User: How can an antibody grip a largely helical surface where aromatic rings and prolines lie among charged side chains? The target is an endolysin, or possibly one domain of it, and the binder is an antibody Fv.

Target sequence: MIRVLVIAAAAMLAATPTAHASPVRPDTARVERYVRAHYPEVGTIGTVRSDRLPDHPSGRACDLMVPGWDTPEGKALGDRMADDLLANAGPLGIKYVIWRQEYRTPGGVRRRMANRGNATQNHYNHVHVTTWGDQGTEAL

Starting Fv: VH: QITLKESGPTLVKPTQTLTLTCTVSGFSLASNSVHWIRQPPGKALEWLGVIYIFGIKIYNAAFMSRLTITKDNSKNQVVLTMNNMDPVDTATYYCARLERFLIVLDYWGQGTLVTVSS VL: DIQMTQSPSSLSASVGDRVTITCKASQDVRRFLAWYQQKPGKAPKLLIYDGSKRATGVPDRFSGSGYGTDFTFTISSLQPEDIATYFCQQGKTVPFTFGQGTKLEIK

Folding the sequences together gives this model.
């Protein structure tokens, strides 16, 4: 990951206290910014973390935590966000979204995912977004 | 071309309600939010509030008990209502567009000076 | 609220000079910092967003840099039409907050 090493390479001369982790990729940072600007209801946005799959560790994913996800209002918020993000996937650099156990792409693929256990594992309490990473979007 | 224009009264008496209308052209209120900002004479700009694309409203805490912001996408209008006006509320009032993807106040109206006095 | 402090409050310079204005945020605003030009009696005009990106149609002599809390705005070669007040604005979180402005004059 060329982007990952920018900060780490710059810090190689000193004993840095920062943990060595992949930075948030440009497309993912753009999604975070977009969500913060348009969805003030969203709580925590989780980005880089350890995960078996590469999406979060590589800085290509974010989890948009939906307050009240188990209420009609929370469901409506998540539905609206997922629809909006997919409709604007080109400018945002979005590869796919997962919400309420459903995997969706901008190209119209929709797949019900297998039950993985709890609300977090099944994406009921957050909207998951995976980006292409760095699609070189203009004017951003 | 993108334009915003503030309209409404320029003189308001203390305790009265101010209503300002921002009329926009060249962009859609379904795709861009409009923010209200004011500038008291000789002072810094103060952000008042916003109505987001999907209708959620956030107001500056200093004003939130007196503010209402509404919009009508089909009329290209965003309306600011501020109750219980006081002489300290004398300012030039602006509406400005937050561009949807850049997340920046890129176009501002010309502003309207509202004077609050007896 | 995030407080924005500009320096200097006023500045006098000659045509062709390099002009530098600084802006300090009371909290980390990452790159979400904009610079505006405001001429007397006119609305603010966006010059720089995301700390360093020029808005459409803004001449190359205007630039910005910085990240986090410390930001710099530069006019590389001052022109007569650049007489204005310049101010920064953080766009990380609402309420958006503005610097008090720097009044720029030509000697």
């Amino acid at each position: 990951m060329i982007r990952v090493l920018v900060i780490a390479a710059a810090a190689m001369l000193a004993a840095t206290p920062t943990a060595h982790a992949s930075p948030v990729r440009p497309d993912t940072a753009r999604v975070e910014r977009y969500v913060r600007a348009h969805y003030p209801e969203v709580g925590t946005i989780g980005t880089v973390r350890s995960d078996r799959l590469p999406d979060h560790p590589s800085g290509r994913a974010c989890d948009l935590m939906v307050p009240g996800w188990d209420t009609p209002e929370g469901k409506a918020l998540g539905d609206r966000m997922a629809d909006d993000l997919l409709a604007n996937a080109g400018p945002l650099g979005i590869k796919y979204v997962i919400w309420r156990q459903e995997y969706r792409t901008p190209g119209g693929v929709r797949r019900r995912m297998a039950n993985r256990g709890n609300a977090t594992q099944n994406h009921y309490n957050h909207v998951h977004v995976t980006t292409w990473g760095d699609q070189g979007t203009e004017a951003l | 071309q993108i334009t915003l224009k503030e309209s409404g009264p320029t003189l308001v008496k203390p305790t009265q309600t101010l209503t300002l209308t921002c009329t926009v052209s060249g962009f859609s209120l379904a795709s861009n939010s409009v923010h209200w900002i004011r500038q008291p004479p000789g002072k810094a700009l103060e952000w008042l509030g916003v109505i987001y694309i999907f209708g959620i409203k956030i107001y500056n805490a200093a004003f939130m008990s007196r503010l209402t912001i509404t919009k009508d996408n089909s009329k290209n209008q965003v309306v600011l209502t501020m109750n219980n006006m006081d002489p300290v509320d004398t300012a030039t009032y602006y509406c400005a567009r937050l561009e949807r993807f850049l997340i920046v106040l890129d176009y501002w109206g010309q502003g309207t000076l509202v004077t609050v006095s007896s | 609220d995030i407080q924005m402090t500009q320096s200097p409050s006023s500045l006098s310079a000659s045509v062709g000079d390099r002009v530098t204005i600084t802006c300090k945020a009371s909290q980390d605003v990452r790159r979400f910092l904009a610079w505006y030009q405001q001429k007397p009696g006119k609305a603010p005009k966006l010059l720089i967003y995301d700390g360093s990106k020029r808005a459409t149609g803004v001449p190359d002599r205007f630039s910005g840099s910085g990240y986090g809390t410390d930001f710099t705005f530069t006019i590389s070669s001052l022109q007569p039409e650049d007489i204005a007040t310049y101010f920064c604005q953080q766009g990380k979180t609402v309420p958006f907050t503005f610097g008090q402005g720097t009044k720029l004059e030509i000697k």

Reply: It has to cover the nonpolar parts while leaving the charges either paired or in water. All structures and binding effects here are computed estimates, and only experiments could confirm them. Numbering runs sequentially along each chain, not by an antibody scheme. Each mutant is compared with the parent, meaning the best design so far.

User: What does heavy-chain Phe101Gly do?

Reply: The modelled interface deteriorates sharply. In the parent, this CDR-H3 ring rests against target Tyr34, Asn88, Pro91 and Leu92, whereas the mutant has no reliable bound pose. Glycine probably leaves that mostly nonpolar patch uncovered and may also loosen the loop.

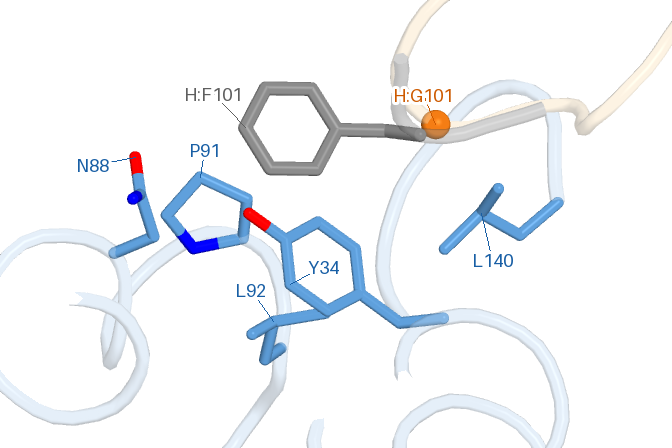
Heavy-chain Phe101Gly overlaid on the parent's pose, with the old side chain gray, the new residue orange and target residues, including Tyr34, Asn88 and Pro91, blue. Only one of the repeated predictions is pictured each time, with dashes for its possible hydrogen bonds; only those that persist from model to model count as bonds in the text.

User: And heavy-chain Ile103Arg?

Reply: It is predicted to be severely damaging. The isoleucine lies against target Arg33, Ala37 and His38, and its backbone hydrogen-bonds to Arg33. With arginine, the Fv cannot be placed confidently, perhaps because a long, positive side chain would meet another arginine.

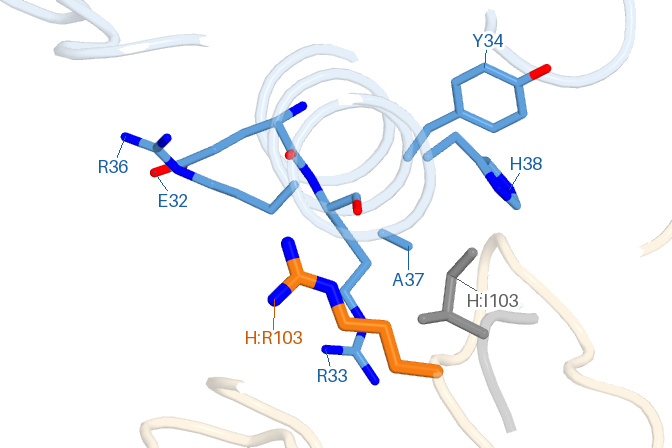
Heavy-chain Ile103Arg overlaid on the parent's pose, near target Arg33, Ala37 and His38.

User: What about heavy-chain Arg100Pro?

Reply: This change is also predicted to be very damaging. The arginine forms a salt bridge with target Asp84, hydrogen-bonds to Tyr34 and packs against Tyr34 and His38, while its backbone bonds to His38. No dependable pose emerges with proline, which lacks both the charge and a backbone NH and may distort CDR-H3.

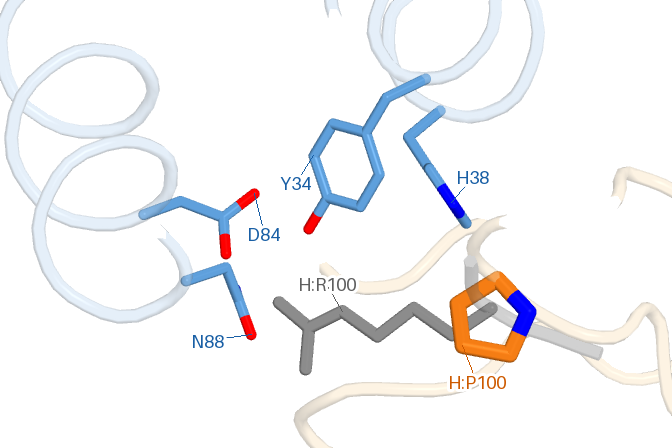
Heavy-chain Arg100Pro with target Tyr34, His38 and Asp84.

User: How does heavy-chain Ile103Tyr fare?

Reply: The modelled interface deteriorates greatly, leaving the binding mode uncertain. A phenol ring may be too bulky for the space isoleucine fills beside target Arg33, Ala37 and His38.

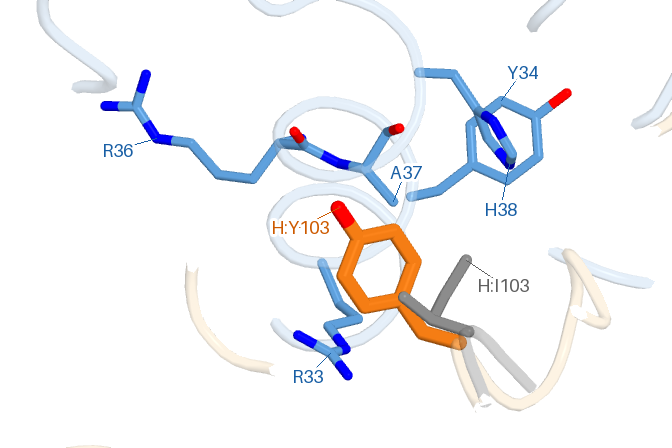
Heavy-chain Ile103Tyr superposed on the parent's pose, beside target Arg33, Ala37 and His38.

User: What happens with heavy-chain Phe101Val?

Reply: It is predicted to be highly damaging, and no convincing complex results. Valine is still hydrophobic, so the patch around target Tyr34 and Pro91 seems to need the ring's reach or flat face as well.

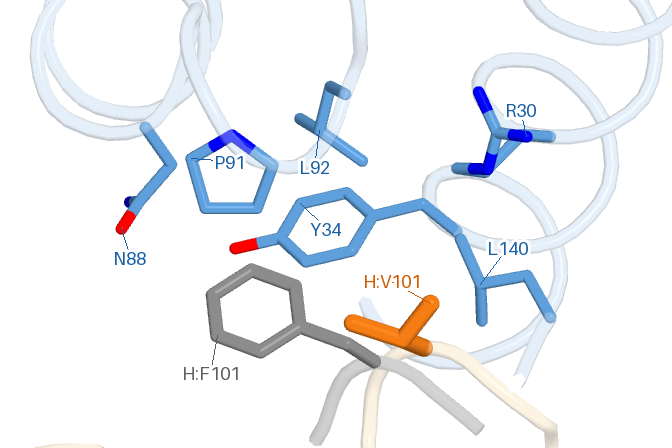
Heavy-chain Phe101Val overlaid on the parent's pose, near target Tyr34, Asn88 and Pro91.

User: In CDR-H2, what does heavy-chain Tyr52Lys do?

Reply: The modelled interface deteriorates badly. Tyrosine covers target Ala37, His38 and Pro40, and the mutant's placement is unresolved. A flexible, charged chain is probably a poor substitute for a ring on that surface.

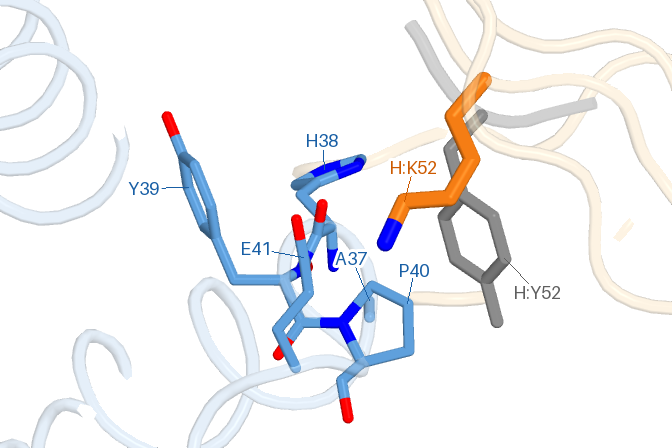
Heavy-chain Tyr52Lys superposed on the parent's pose, with target Ala37, His38 and Pro40.

User: And heavy-chain Phe101Asp?

Reply: Aspartate is predicted to be severely damaging, with no trustworthy pose. It removes the ring and would bring a carboxylate, costly to strip of water, toward target Pro91 and Leu92.

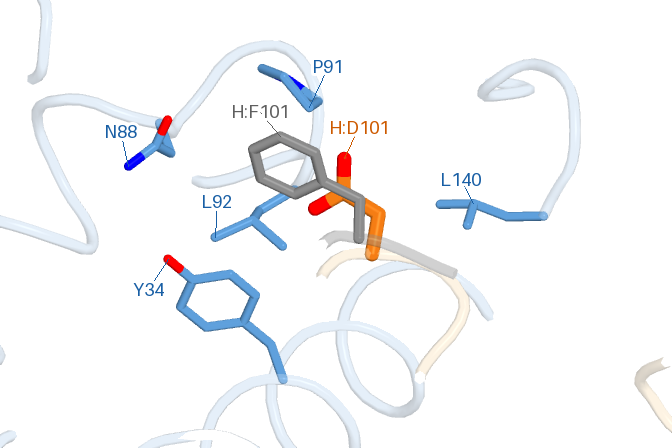
Heavy-chain Phe101Asp overlaid on the parent's pose, near target Tyr34, Pro91 and Leu92.

User: What about heavy-chain Ile103Val?

Reply: The modelled interface deteriorates steeply, although valine is only one carbon smaller. With no reliable pose, the cause is uncertain. Alongside the arginine and tyrosine results, it suggests that isoleucine closely fits the surface at target Arg33, Ala37 and His38.

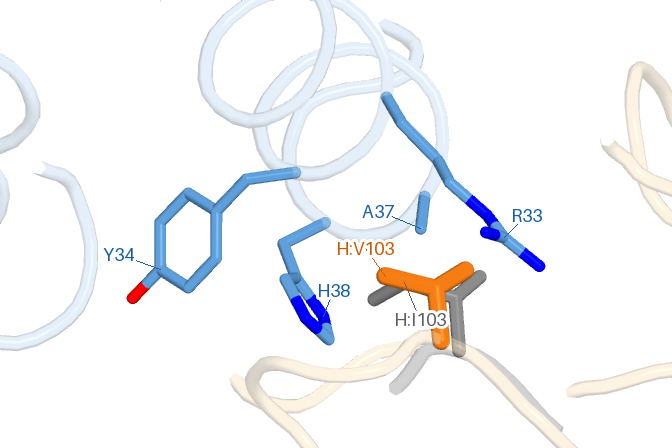
Heavy-chain Ile103Val with target Arg33, Ala37 and His38.

User: How does heavy-chain Ile56Lys fare?

Reply: The modelled interface improves, and this mutant replaces the starting design as the parent. Isoleucine touches target Pro40 and Glu41; lysine keeps only Pro40, and heavy-chain Tyr52 loses contact with target Ala37. These contacts do not explain the gain. Attraction to target Glu41 is plausible, but no salt bridge appears.

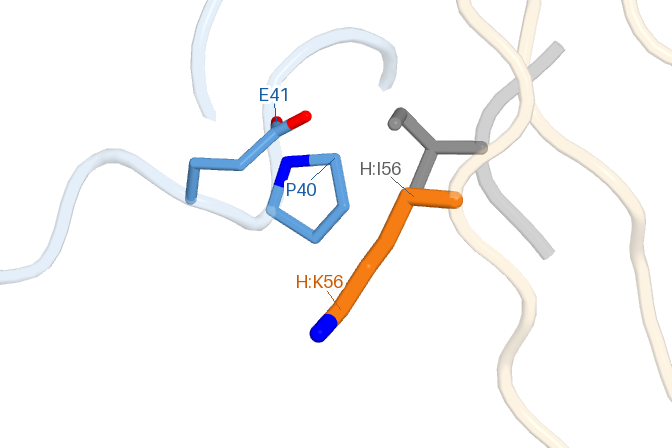
Heavy-chain Ile56Lys beside target Pro40 and Glu41.

User: On that parent, what does heavy-chain Leu98Ser do?

Reply: It is predicted to be very damaging. Leucine only grazes target Ala37 and His38, yet the serine mutant has no clear binding mode. Such light contact hardly accounts for the loss, so leucine may be supporting the shape of CDR-H3.

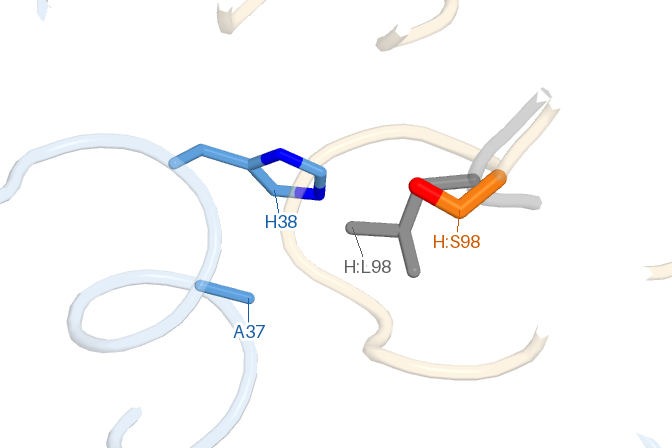
Heavy-chain Leu98Ser overlaid on the parent's pose, near target Ala37 and His38.

User: And heavy-chain Tyr52Trp?

Reply: The modelled interface deteriorates, though less drastically than with lysine here. Tryptophan lies against target His38 and Pro40 just as tyrosine does in the parent, so the contacts give no reason. An aromatic ring may preserve the pose, with the larger one fitting less well.

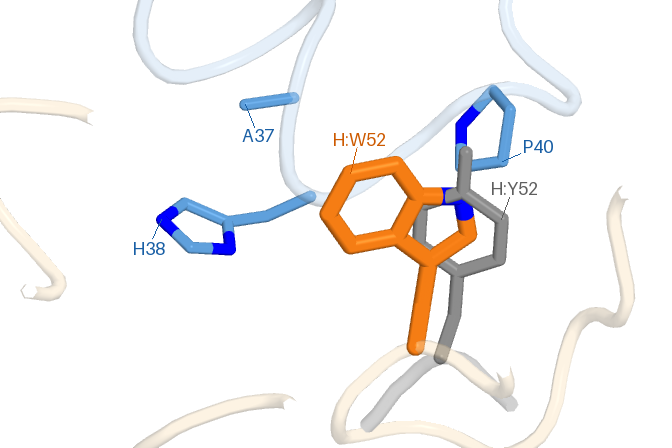
Heavy-chain Tyr52Trp with target Ala37, His38 and Pro40.

User: What happens with light-chain Val29Ile?

Reply: This change is predicted to be advantageous and is carried forward. Neither residue at this CDR-L1 position makes lasting contact with the target. The mutant does regain a backbone hydrogen bond from light-chain Gly91 to target Arg33, seen at the start but not in the parent. The extra carbon may act indirectly, by adjusting how the light-chain loops pack.

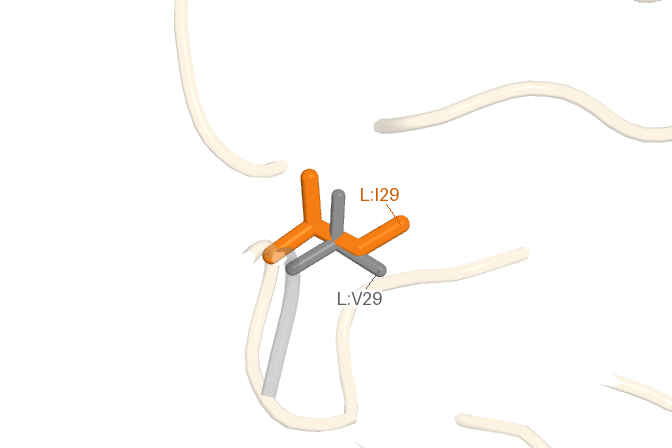
Light-chain Val29Ile, with no target residue near enough to show.

User: What about heavy-chain Ile58Lys?

Reply: The modelled interface improves, making this mutant the parent. Isoleucine only brushes target Pro40 in the preceding design, whereas lysine packs against it, and heavy-chain Ile53 recovers its contact with target His38. Lysine's long hydrocarbon stem probably reaches the proline while its charge stays in water.

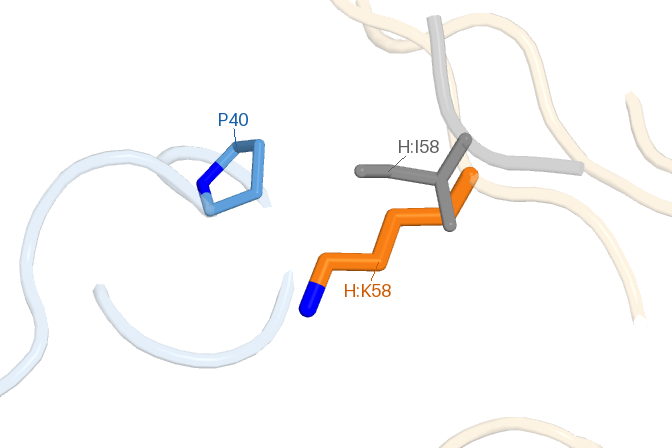
Heavy-chain Ile58Lys beside target Pro40.

User: How does light-chain Gly91Ser fare?

Reply: It is predicted to be tolerated, about level with the parent, which is retained. Serine keeps the backbone hydrogen bond to target Arg33 and also bonds to it through the side chain. That addition may merely replace a bond to water.

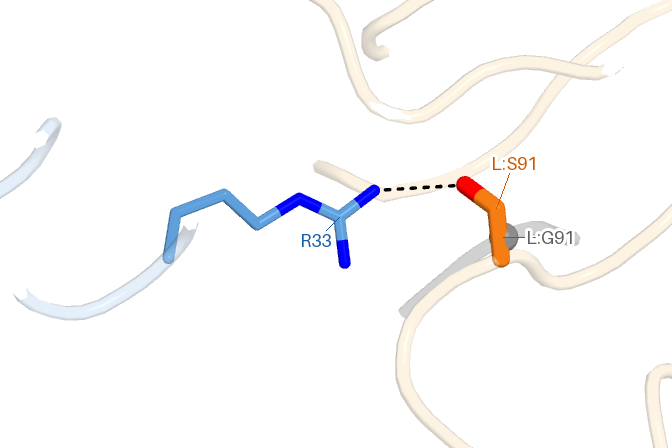
Light-chain Gly91Ser with target Arg33.

User: And heavy-chain Leu102Lys?

Reply: The modelled interface is essentially unchanged, so the parent keeps leucine. That residue has no persistent target contact, and lysine just skims target Glu138 and Ala139. The position probably points away from the main binding surface.

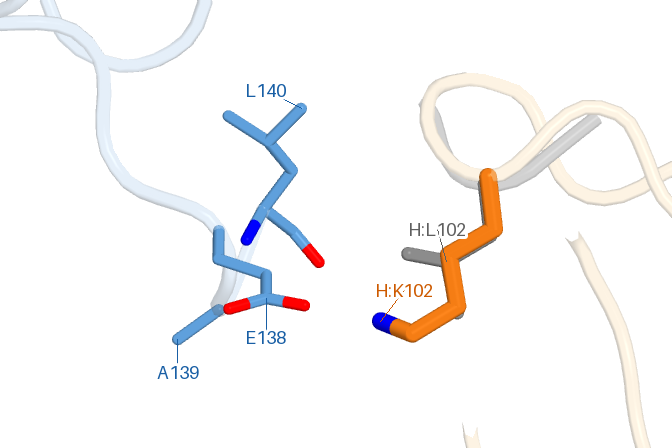
Heavy-chain Leu102Lys near target Glu138, Ala139 and Leu140.

User: What does light-chain Gly91Arg do?

Reply: It is predicted to be severely damaging. The backbone hydrogen bond to target Arg33 gives way to a close approach of positive charges. The pose shifts, and heavy-chain Ile103 loses its own backbone bond to that arginine. Since serine is tolerated, repulsion and bulk are likelier causes than a strict need for glycine.

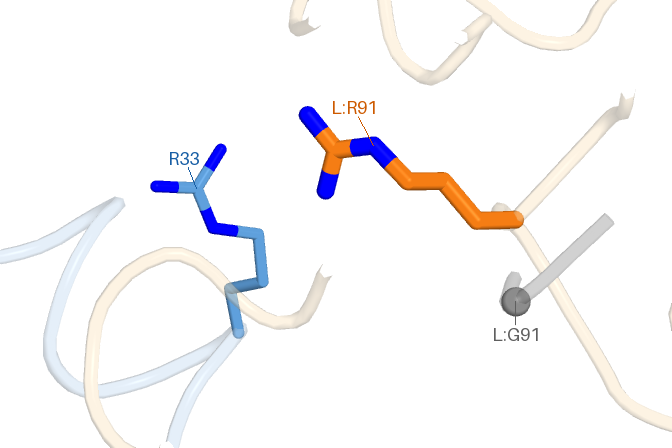
Light-chain Gly91Arg with target Arg33.

User: What about heavy-chain Tyr52Asn?

Reply: The modelled interface deteriorates sharply. Tyrosine spans target Ala37, His38 and Pro40 in this parent, and asparagine yields no credible pose. A short polar amide presumably cannot cover that surface, consistent with only tryptophan preserving a pose among the replacements here.

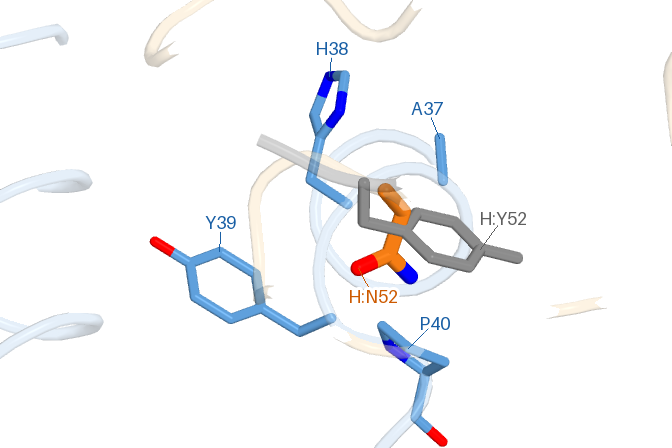
Heavy-chain Tyr52Asn superposed on the parent's pose, near target Ala37, His38 and Pro40.

User: Which design ranks highest overall?

Reply: The one with heavy-chain Ile56Lys + light-chain Val29Ile + heavy-chain Ile58Lys. Its modelled interface improves greatly over the start and is predicted with confidence.

Final Fv: VH: QITLKESGPTLVKPTQTLTLTCTVSGFSLASNSVHWIRQPPGKALEWLGVIYIFGKKKYNAAFMSRLTITKDNSKNQVVLTMNNMDPVDTATYYCARLERFLIVLDYWGQGTLVTVSS VL: DIQMTQSPSSLSASVGDRVTITCKASQDIRRFLAWYQQKPGKAPKLLIYDGSKRATGVPDRFSGSGYGTDFTFTISSLQPEDIATYFCQQGKTVPFTFGQGTKLEIK

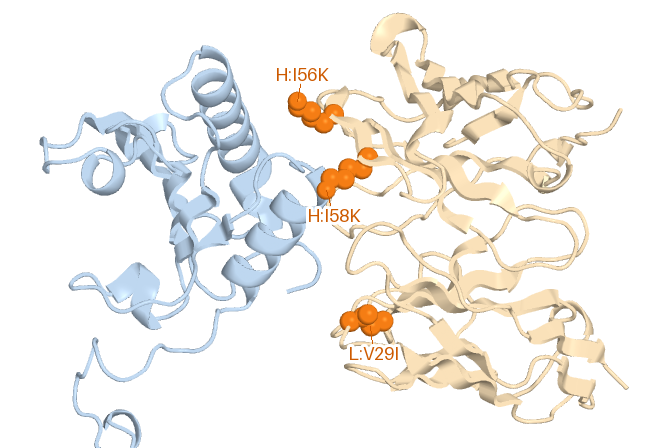
The whole final complex, with the target pale blue, the binder pale orange and the changed side chains as orange spheres.

User: What does this target want from a binder?

Reply: The predictions favor an interface built on CDR-H3. Heavy-chain Arg100 pairs with target Asp84 and bonds to Tyr34, heavy-chain Phe101 lays a ring over target Tyr34, Asn88 and Pro91, and heavy-chain Ile103 fits against target Arg33, Ala37 and His38. Heavy-chain Leu98 is worth keeping despite its faint contact.

Around target Pro40, they favor tyrosine at heavy-chain 52 and lysine over isoleucine at heavy-chain 56 and 58. They also favor isoleucine at light-chain 29, and a small residue at light-chain 91 whose backbone can bond to target Arg33.

They weigh against giving up the rings at heavy-chain 52 and 101, enlarging the one at 52, resizing heavy-chain Ile103, putting proline at heavy-chain 100, or bringing positive charge close to target Arg33.